Researcher: The target is a 5-fold beta-flower protein from Fulvivirga: MIEVKNNSGQVLFKIENNTLTNNQGQELLFLDDGTVKNAGGRTLLTINGKDAISIMDDKPIISCVDGNIINLSGQVIGKVEGATTQEEMTFGAGGYILLA

The starting nanobody, numbered sequentially along its chain, is: QVQLQESGGGLVQPGGSLRLSCAASGRIGSNYLGSWFRQAPGKEREFVAVALGPGGNTFYADSVQGRFTVSRDDAKNTVYLQMNSLKPEDTAVYYCAIELLTSTSEDQEYWGQGTQVTVSS

This is the structural model for those sequences.
């Protein structure tokens, strides 16, 4: 099980079976073959290695490096823990920036 | 079904300011993205700004960074675009779009009809 945390160590989201869930149990985002989709299947982000790319303008909006969620200013704003692939880490960071 | 109504467009001199509003007719909750796009005559529609989810993160096109501010007021079901230091190249029809994140059974993307912004002396 993958956990997405803020800098205070609070778990904001969990990822299981390529599905990102908030603390209210709502399934909000879905990882599908390098894309991040909403519940209706519409792509919101694409994953390019460490970067999550906004479909709106094809530019990075967040990165995940060694589990650290890094914003466009270079600040670490959270962590993705328990992921075994870069894609899972970048998905978690994408969920953070879209929802946190 | 959600309907979006933009307002606040108009004619303004270079250097001026306008505030656009996008009011949603239905309950949209907090799990949504609220964005602005614009389209100038003869050009493709382009991204301007987005207010992401309930956490308040925002992103901007390079051309408007530092001049425009997107925000939302979920109690009023309204997304705003504050446009400062306006330039003639900002002249366009501005469209509001809302993407719902939690709906599973209907269209999850809604667009307004647009509001004209003209920056000219």
């Amino acid at each position: 099980m993958i956990e997405v945390k803020n800098n205070s160590g609070q778990v904001l989201f969990k990822i299981e079976n390529n599905t990102l869930t908030n603390n209210q149990g709502q399934e909000l985002l879905f990882l599908d073959d390098g894309t991040v989709k909403n519940a209706g299947g519409r792509t919101l982000l694409t994953i390019n290695g460490k970067d999550a790319i906004s479909i709106m303008d094809d530019k990075p909006i967040i990165s995940c490096v060694d589990g650290n969620i890094i914003n466009l200013s270079g600040q670490v704003i959270g962590k993705v823990e328990g992921a075994t692939t870069q894609e899972e880490m970048t998905f978690g960071a994408g969920g953070y920036i879209l929802l946190a | 079904q959600v309907q979006l109504q933009e307002s606040g467009g108009g004619l303004v001199q270079p250097g001026g300011s306008l505030r656009l509003s996008c009011a949603a007719s239905g309950r949209i909750g907090s799990n949504y993205l609220g964005s602005w796009f614009r389209q100038a005559p003869g050009k493709e529609r382009e991204f301007v700004a987005v207010a992401l989810g309930p956490g308040g993160n925002t992103f901007y096109a390079d051309s408007v960074q530092g001049r425009f501010t997107v925000s939302r007021d979920d109690a009023k079901n309204t997304v705003y675009l504050q446009m400062n230091s306006l330039k003639p190249e900002d002249t366009a029809v501005y469209y509001c779009a809302i993407e719902l994140l939690t709906s599973t059974s209907e269209d999850q993307e809604y667009w307004g009809q647009g509001t004209q912004v003209t920056v000219s002396s």

Modeller: Every structure and change in binding here is a prediction, not a measurement.

Researcher: What is the verdict on isoleucine in place of the binder's Pro54, in CDR2?

Modeller: Predicted to be detrimental. Proline rests against target Leu99, which isoleucine only grazes. The rigid ring may help shape this loop.

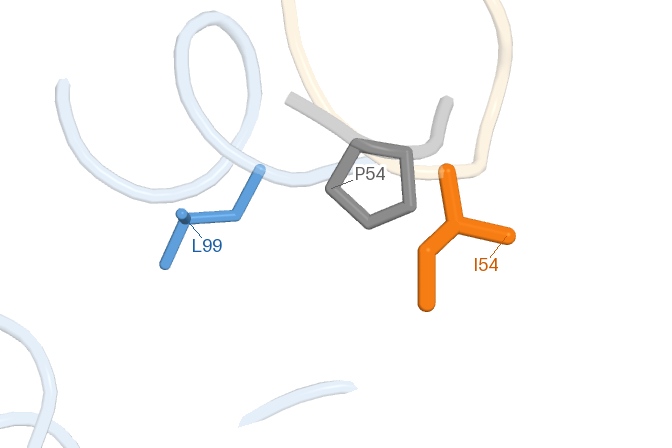
Isoleucine in place of Pro54 near target Leu99, with the old side chain gray, the new one orange and target residues blue. Dashes in these pictures mark polar contacts in a single prediction; the description keeps to bonds found in a majority of the models.

Researcher: What does aspartate in place of neighbouring Gly55 do to binding?

Modeller: It weakens predicted binding. Aspartate leans on target Ala100, which glycine hardly reaches, but binder Pro54 loses target Leu99, and binder Ser35 and Phe37 lose target Met56. Gains elsewhere apparently do not compensate.

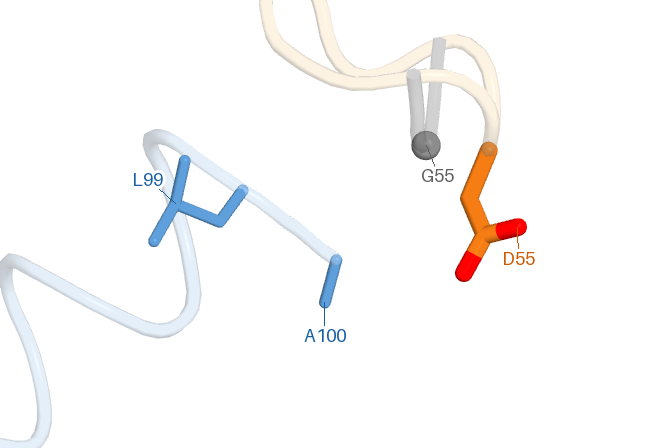
Aspartate in place of Gly55, with target Leu99 and Ala100.

Researcher: Is the CDR2 mutant with histidine in place of Leu52 and tyrosine in place of Phe59 a downgrade?

Modeller: No, a predicted upgrade, and it becomes the reference. His52 keeps leucine's contact with target Leu98 and hydrogen-bonds to the target's Ile97 backbone. Tyr59 gives up target Leu72 and Ile97 but hydrogen-bonds to target Asp57. This mutant alone cannot apportion the credit.

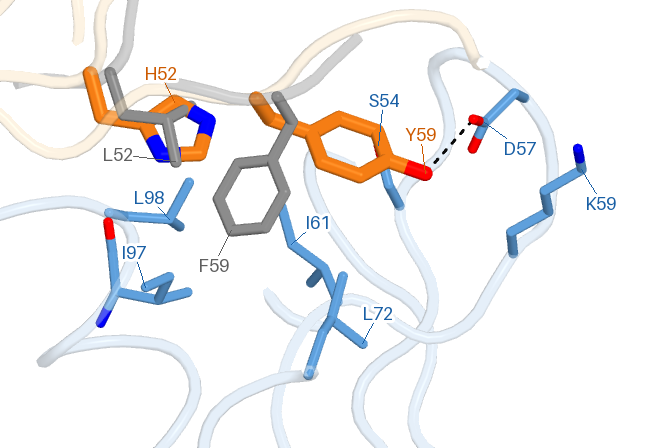
Histidine in place of Leu52 and tyrosine in place of Phe59, with target Asp57, Leu72, Ile97 and Leu98.

Researcher: Would asparagine in place of Gly53, with tyrosine in place of Asn57, make this binder worse or better?

Modeller: Far worse in the prediction, with no reliable bound structure. In the reference, both CDR2 residues hydrogen-bond to the target's backbone, Gly53 at Leu98 and Asn57 at Tyr96, Ile97 and Ala100. Either mutation could disrupt that.

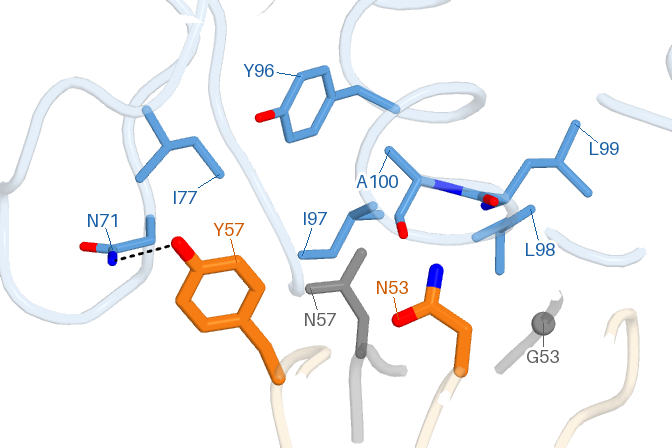
Asparagine in place of Gly53 and tyrosine in place of Asn57, with target Tyr96 through Ala100.

Researcher: Would glutamate in place of Asn57 be a gain or a loss?

Modeller: A large predicted loss. Glutamate still touches target Ile97, but the bonds to the target's backbone vanish, probably because its carboxylate cannot donate hydrogen bonds as asparagine's amide does.

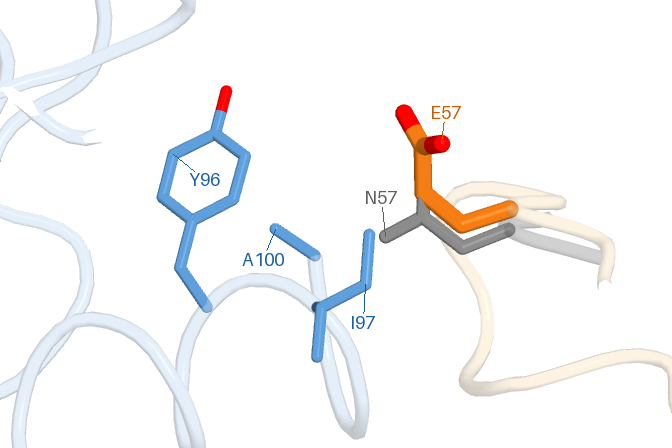
Glutamate in place of Asn57, with target Tyr96, Ile97 and Ala100.

Researcher: Give me a call on lysine in place of Gly55: keep, cut or indifferent?

Modeller: Cut; modelled binding worsens sharply. The reference's Gly55 shares a backbone hydrogen bond with target Leu99, while the mutant cannot be placed with confidence.

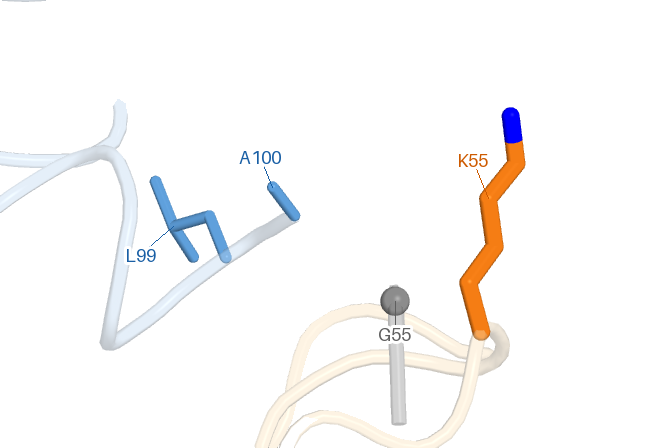
Lysine in place of Gly55, with target Leu99 and Ala100.

Researcher: Your verdict on alanine in place of Gly55, plus tyrosine in place of Leu101 in CDR3?

Modeller: Predicted to be highly detrimental. The original residues make backbone bonds to target Leu99 and Ala39, respectively. The mutant's arrangement is uncertain, so neither mutation can be singled out.

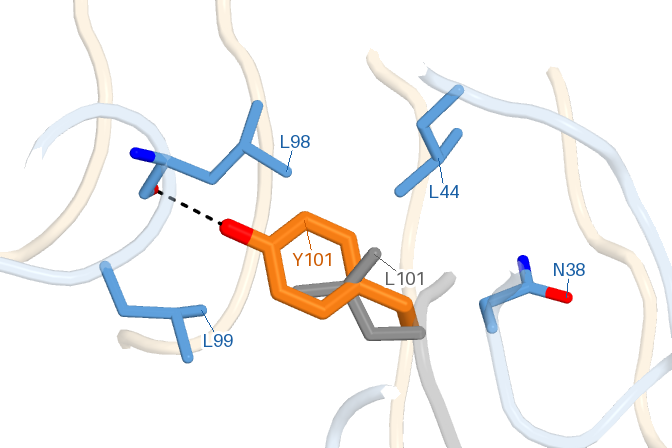
Tyrosine in place of Leu101, with target Asn38, Leu44, Leu98 and Leu99.

Researcher: What does threonine in place of Ser105 do?

Modeller: Nothing notable; predicted binding holds steady and the reference stays. Neither residue at this CDR3 position makes lasting contact with the target, though binder Leu101 loses its bond to target Ala39.

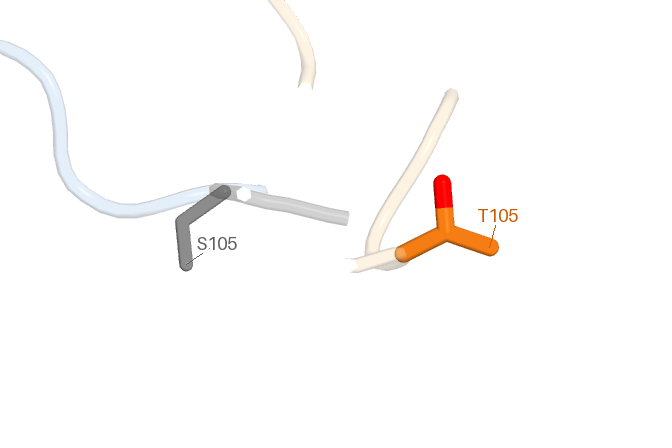
Threonine in place of Ser105, with the old binder overlaid on the new pose and no target residue close enough to draw.

Researcher: Should valine in place of Gly55 be considered a downgrade?

Modeller: Yes, a steep predicted downgrade, with no dependable binding geometry. The loop may need a backbone shape that glycine adopts easily and branched valine resists.

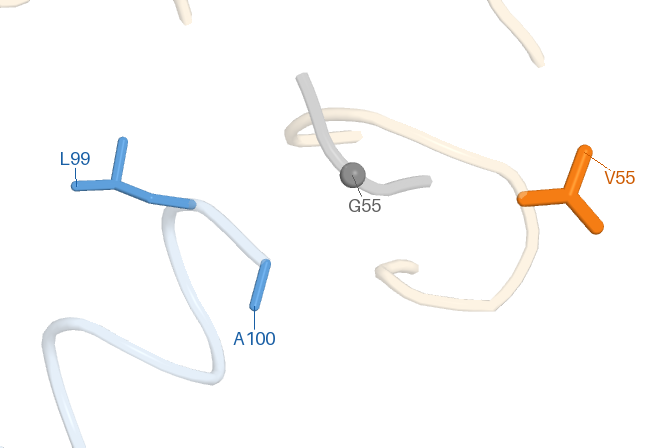
Valine in place of Gly55, overlaid on the reference pose, with target Leu99 and Ala100.

Researcher: Hypothetically, would aspartates in place of both Asn31, in CDR1, and Gly55 be worse or better?

Modeller: Much worse, as computed, and the complex is unresolved. In the reference, Asn31 hydrogen-bonds to target Gln26 and touches target Leu28. Asp55 already hurts the starting design, so Asp31 need not be responsible.

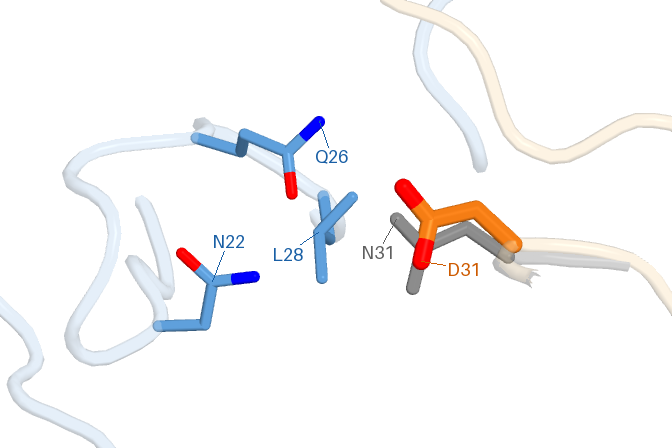
Aspartate in place of Asn31, overlaid on the reference pose, with target Asn22, Gln26 and Leu28.

Researcher: Is phenylalanine back in place of Tyr59 a gain or a loss?

Modeller: A predicted gain, and the new reference. The bond to target Asp57 goes, but the ring again nestles against target Ile61, Leu72 and Ile97, a greasy patch that seems to prefer no hydroxyl. Only His52 now differs from the start, so it earns credit for the earlier improvement.

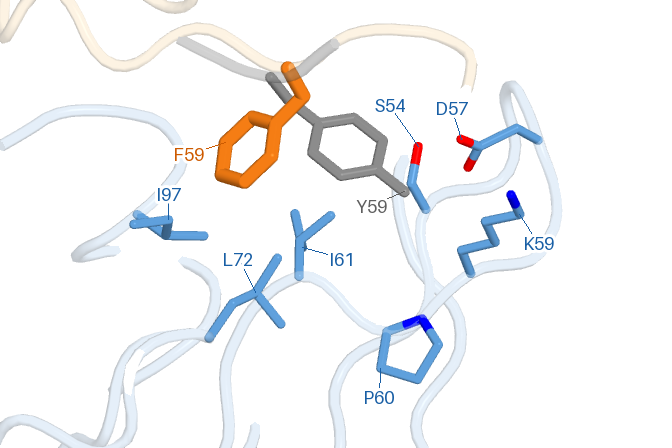
Phenylalanine in place of Tyr59, with target Asp57, Ile61, Leu72 and Ile97.

Researcher: Keep, cut or indifferent: isoleucine in place of Asn57, with leucine in place of Thr102 in CDR3?

Modeller: Cut; expected binding falls heavily, with no trustworthy pose. Isoleucine cannot supply asparagine's side-chain hydrogen bonds. Thr102 lies against target Leu28 in the reference, but leucine's own effect is unknown.

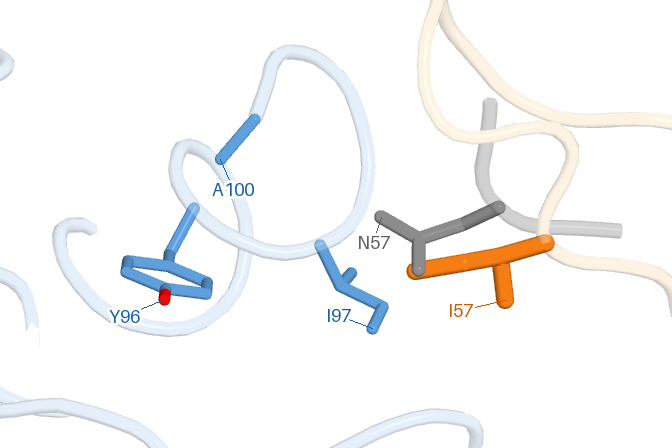
Isoleucine in place of Asn57, with target Tyr96, Ile97 and Ala100.

Researcher: And the verdict on threonine in place of Gly53 with alanine in place of Gly55?

Modeller: Severely detrimental in the prediction, which settles on no clear complex. These glycines pair with the target's backbone at Leu98 and Leu99, and added side chains may distort that close approach.

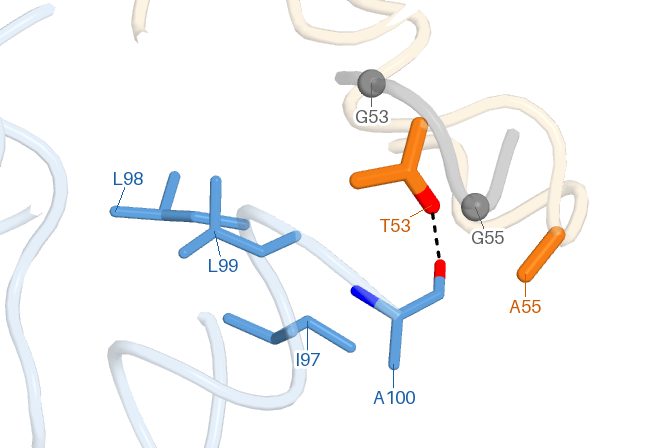
Threonine in place of Gly53 and alanine in place of Gly55, with target Ile97 through Ala100.

Researcher: What do serine in place of Gly55 and alanine in place of Ser103 do?

Modeller: They greatly weaken predicted binding and leave the placement doubtful. Ser103, in CDR3, only brushes target Ala39 and Gly40, so losing glycine is the likelier cause, though it is not isolated here.

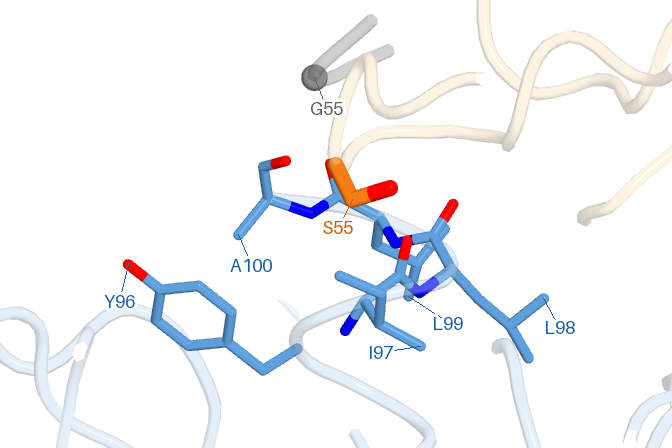
Serine in place of Gly55, overlaid on the reference pose, with target Tyr96 through Ala100.

Researcher: Is alanine in place of His52 a downgrade?

Modeller: Yes, a large predicted one. Alanine still meets target Leu98 but loses the hydrogen bond to the target's Ile97 backbone. Binder Pro54 and Gly55 also let go of target Leu99, suggesting that histidine positions the loop.

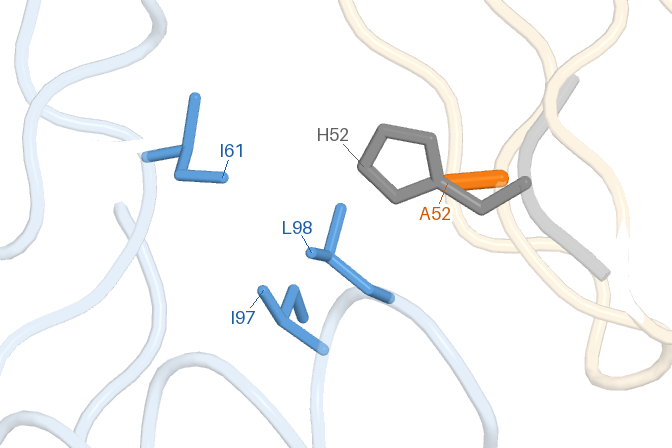
Alanine in place of His52, with target Ile61, Ile97 and Leu98.

Researcher: Would aspartate in place of Thr102 make binding worse or better?

Modeller: Better, as modelled, and it becomes the reference. Aspartate stays against target Leu28 and adds a hydrogen bond to target Gln26, whose amide is a plausible donor for a carboxylate. Binder Phe37 also gains contact with target Met56.

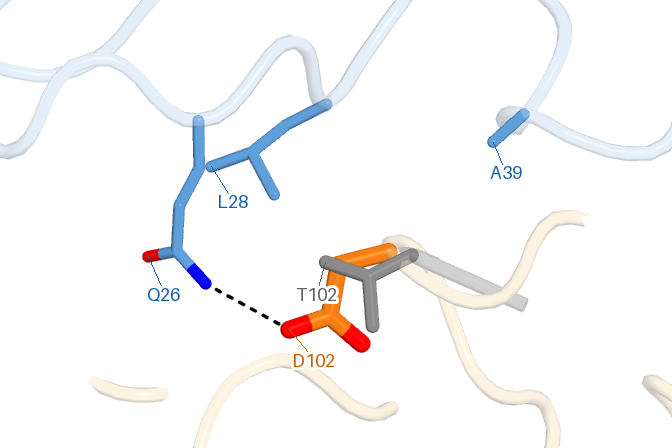
Aspartate in place of Thr102, with target Gln26, Leu28 and Ala39.

Researcher: Would arginine in place of Asp102 be a gain or a loss?

Modeller: A large predicted loss. The bond to target Gln26 disappears, and arginine merely skims target Glu27, Leu28 and Ala39. Its long, positive side chain seems ill suited to this spot.

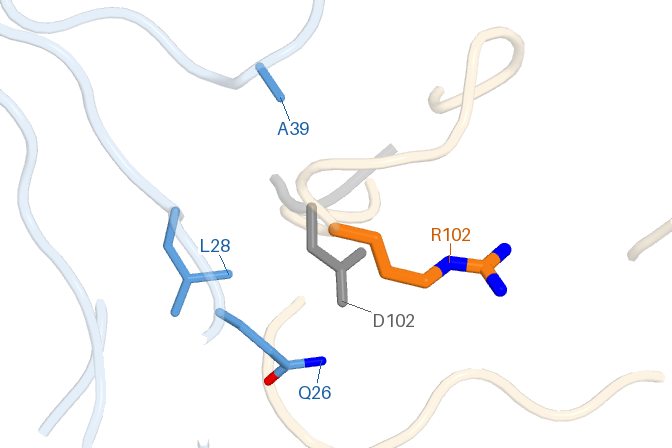
Arginine in place of Asp102, with target Gln26, Leu28 and Ala39.

Researcher: Which design comes out best?

Modeller: The one with histidine in place of Leu52 and aspartate in place of Thr102. It has a confidently modelled interface and is predicted to bind far better than the start: QVQLQESGGGLVQPGGSLRLSCAASGRIGSNYLGSWFRQAPGKEREFVAVAHGPGGNTFYADSVQGRFTVSRDDAKNTVYLQMNSLKPEDTAVYYCAIELLDSTSEDQEYWGQGTQVTVSS

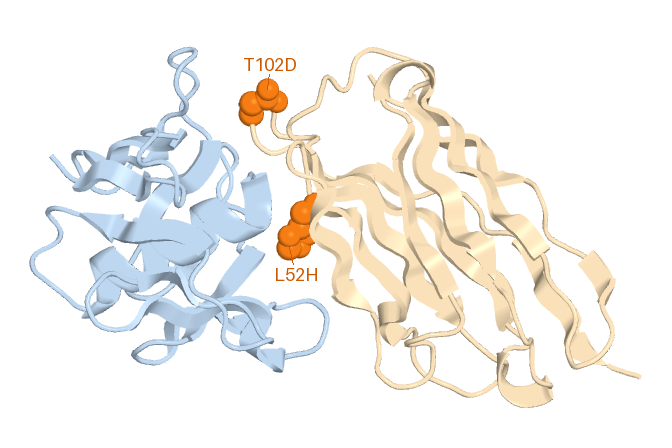
The final complex, target pale blue and binder pale orange, with the side chains of binder His52 and Asp102 as orange spheres.

Researcher: What does this target want from a binder?

Modeller: The predictions favor a CDR2 that hydrogen-bonds to the target's backbone from Ile97 to Leu99, using the polar side chains of His52 and Asn57 and the backbones of Gly53 and Gly55, with Pro54 between them. They also favor nonpolar Phe59 against target Ile61, Leu72 and Ile97, and a short hydrogen-bond acceptor, Asp102, beside target Gln26.

Other modelled contacts are untested by mutation: binder Phe37, Phe47 and Val50 gather around target Met56, binder Asp62 forms a salt bridge with target Lys59, and binder Glu99 and Glu109 do so with target Arg42.

The predictions argue against replacing Gly55 or Pro54, removing the hydrogen-bond donors at binder positions 52 and 57, adding a hydroxyl at 59 or putting arginine at 102. Gly53 also looks worth preserving, though that evidence comes only from double mutants.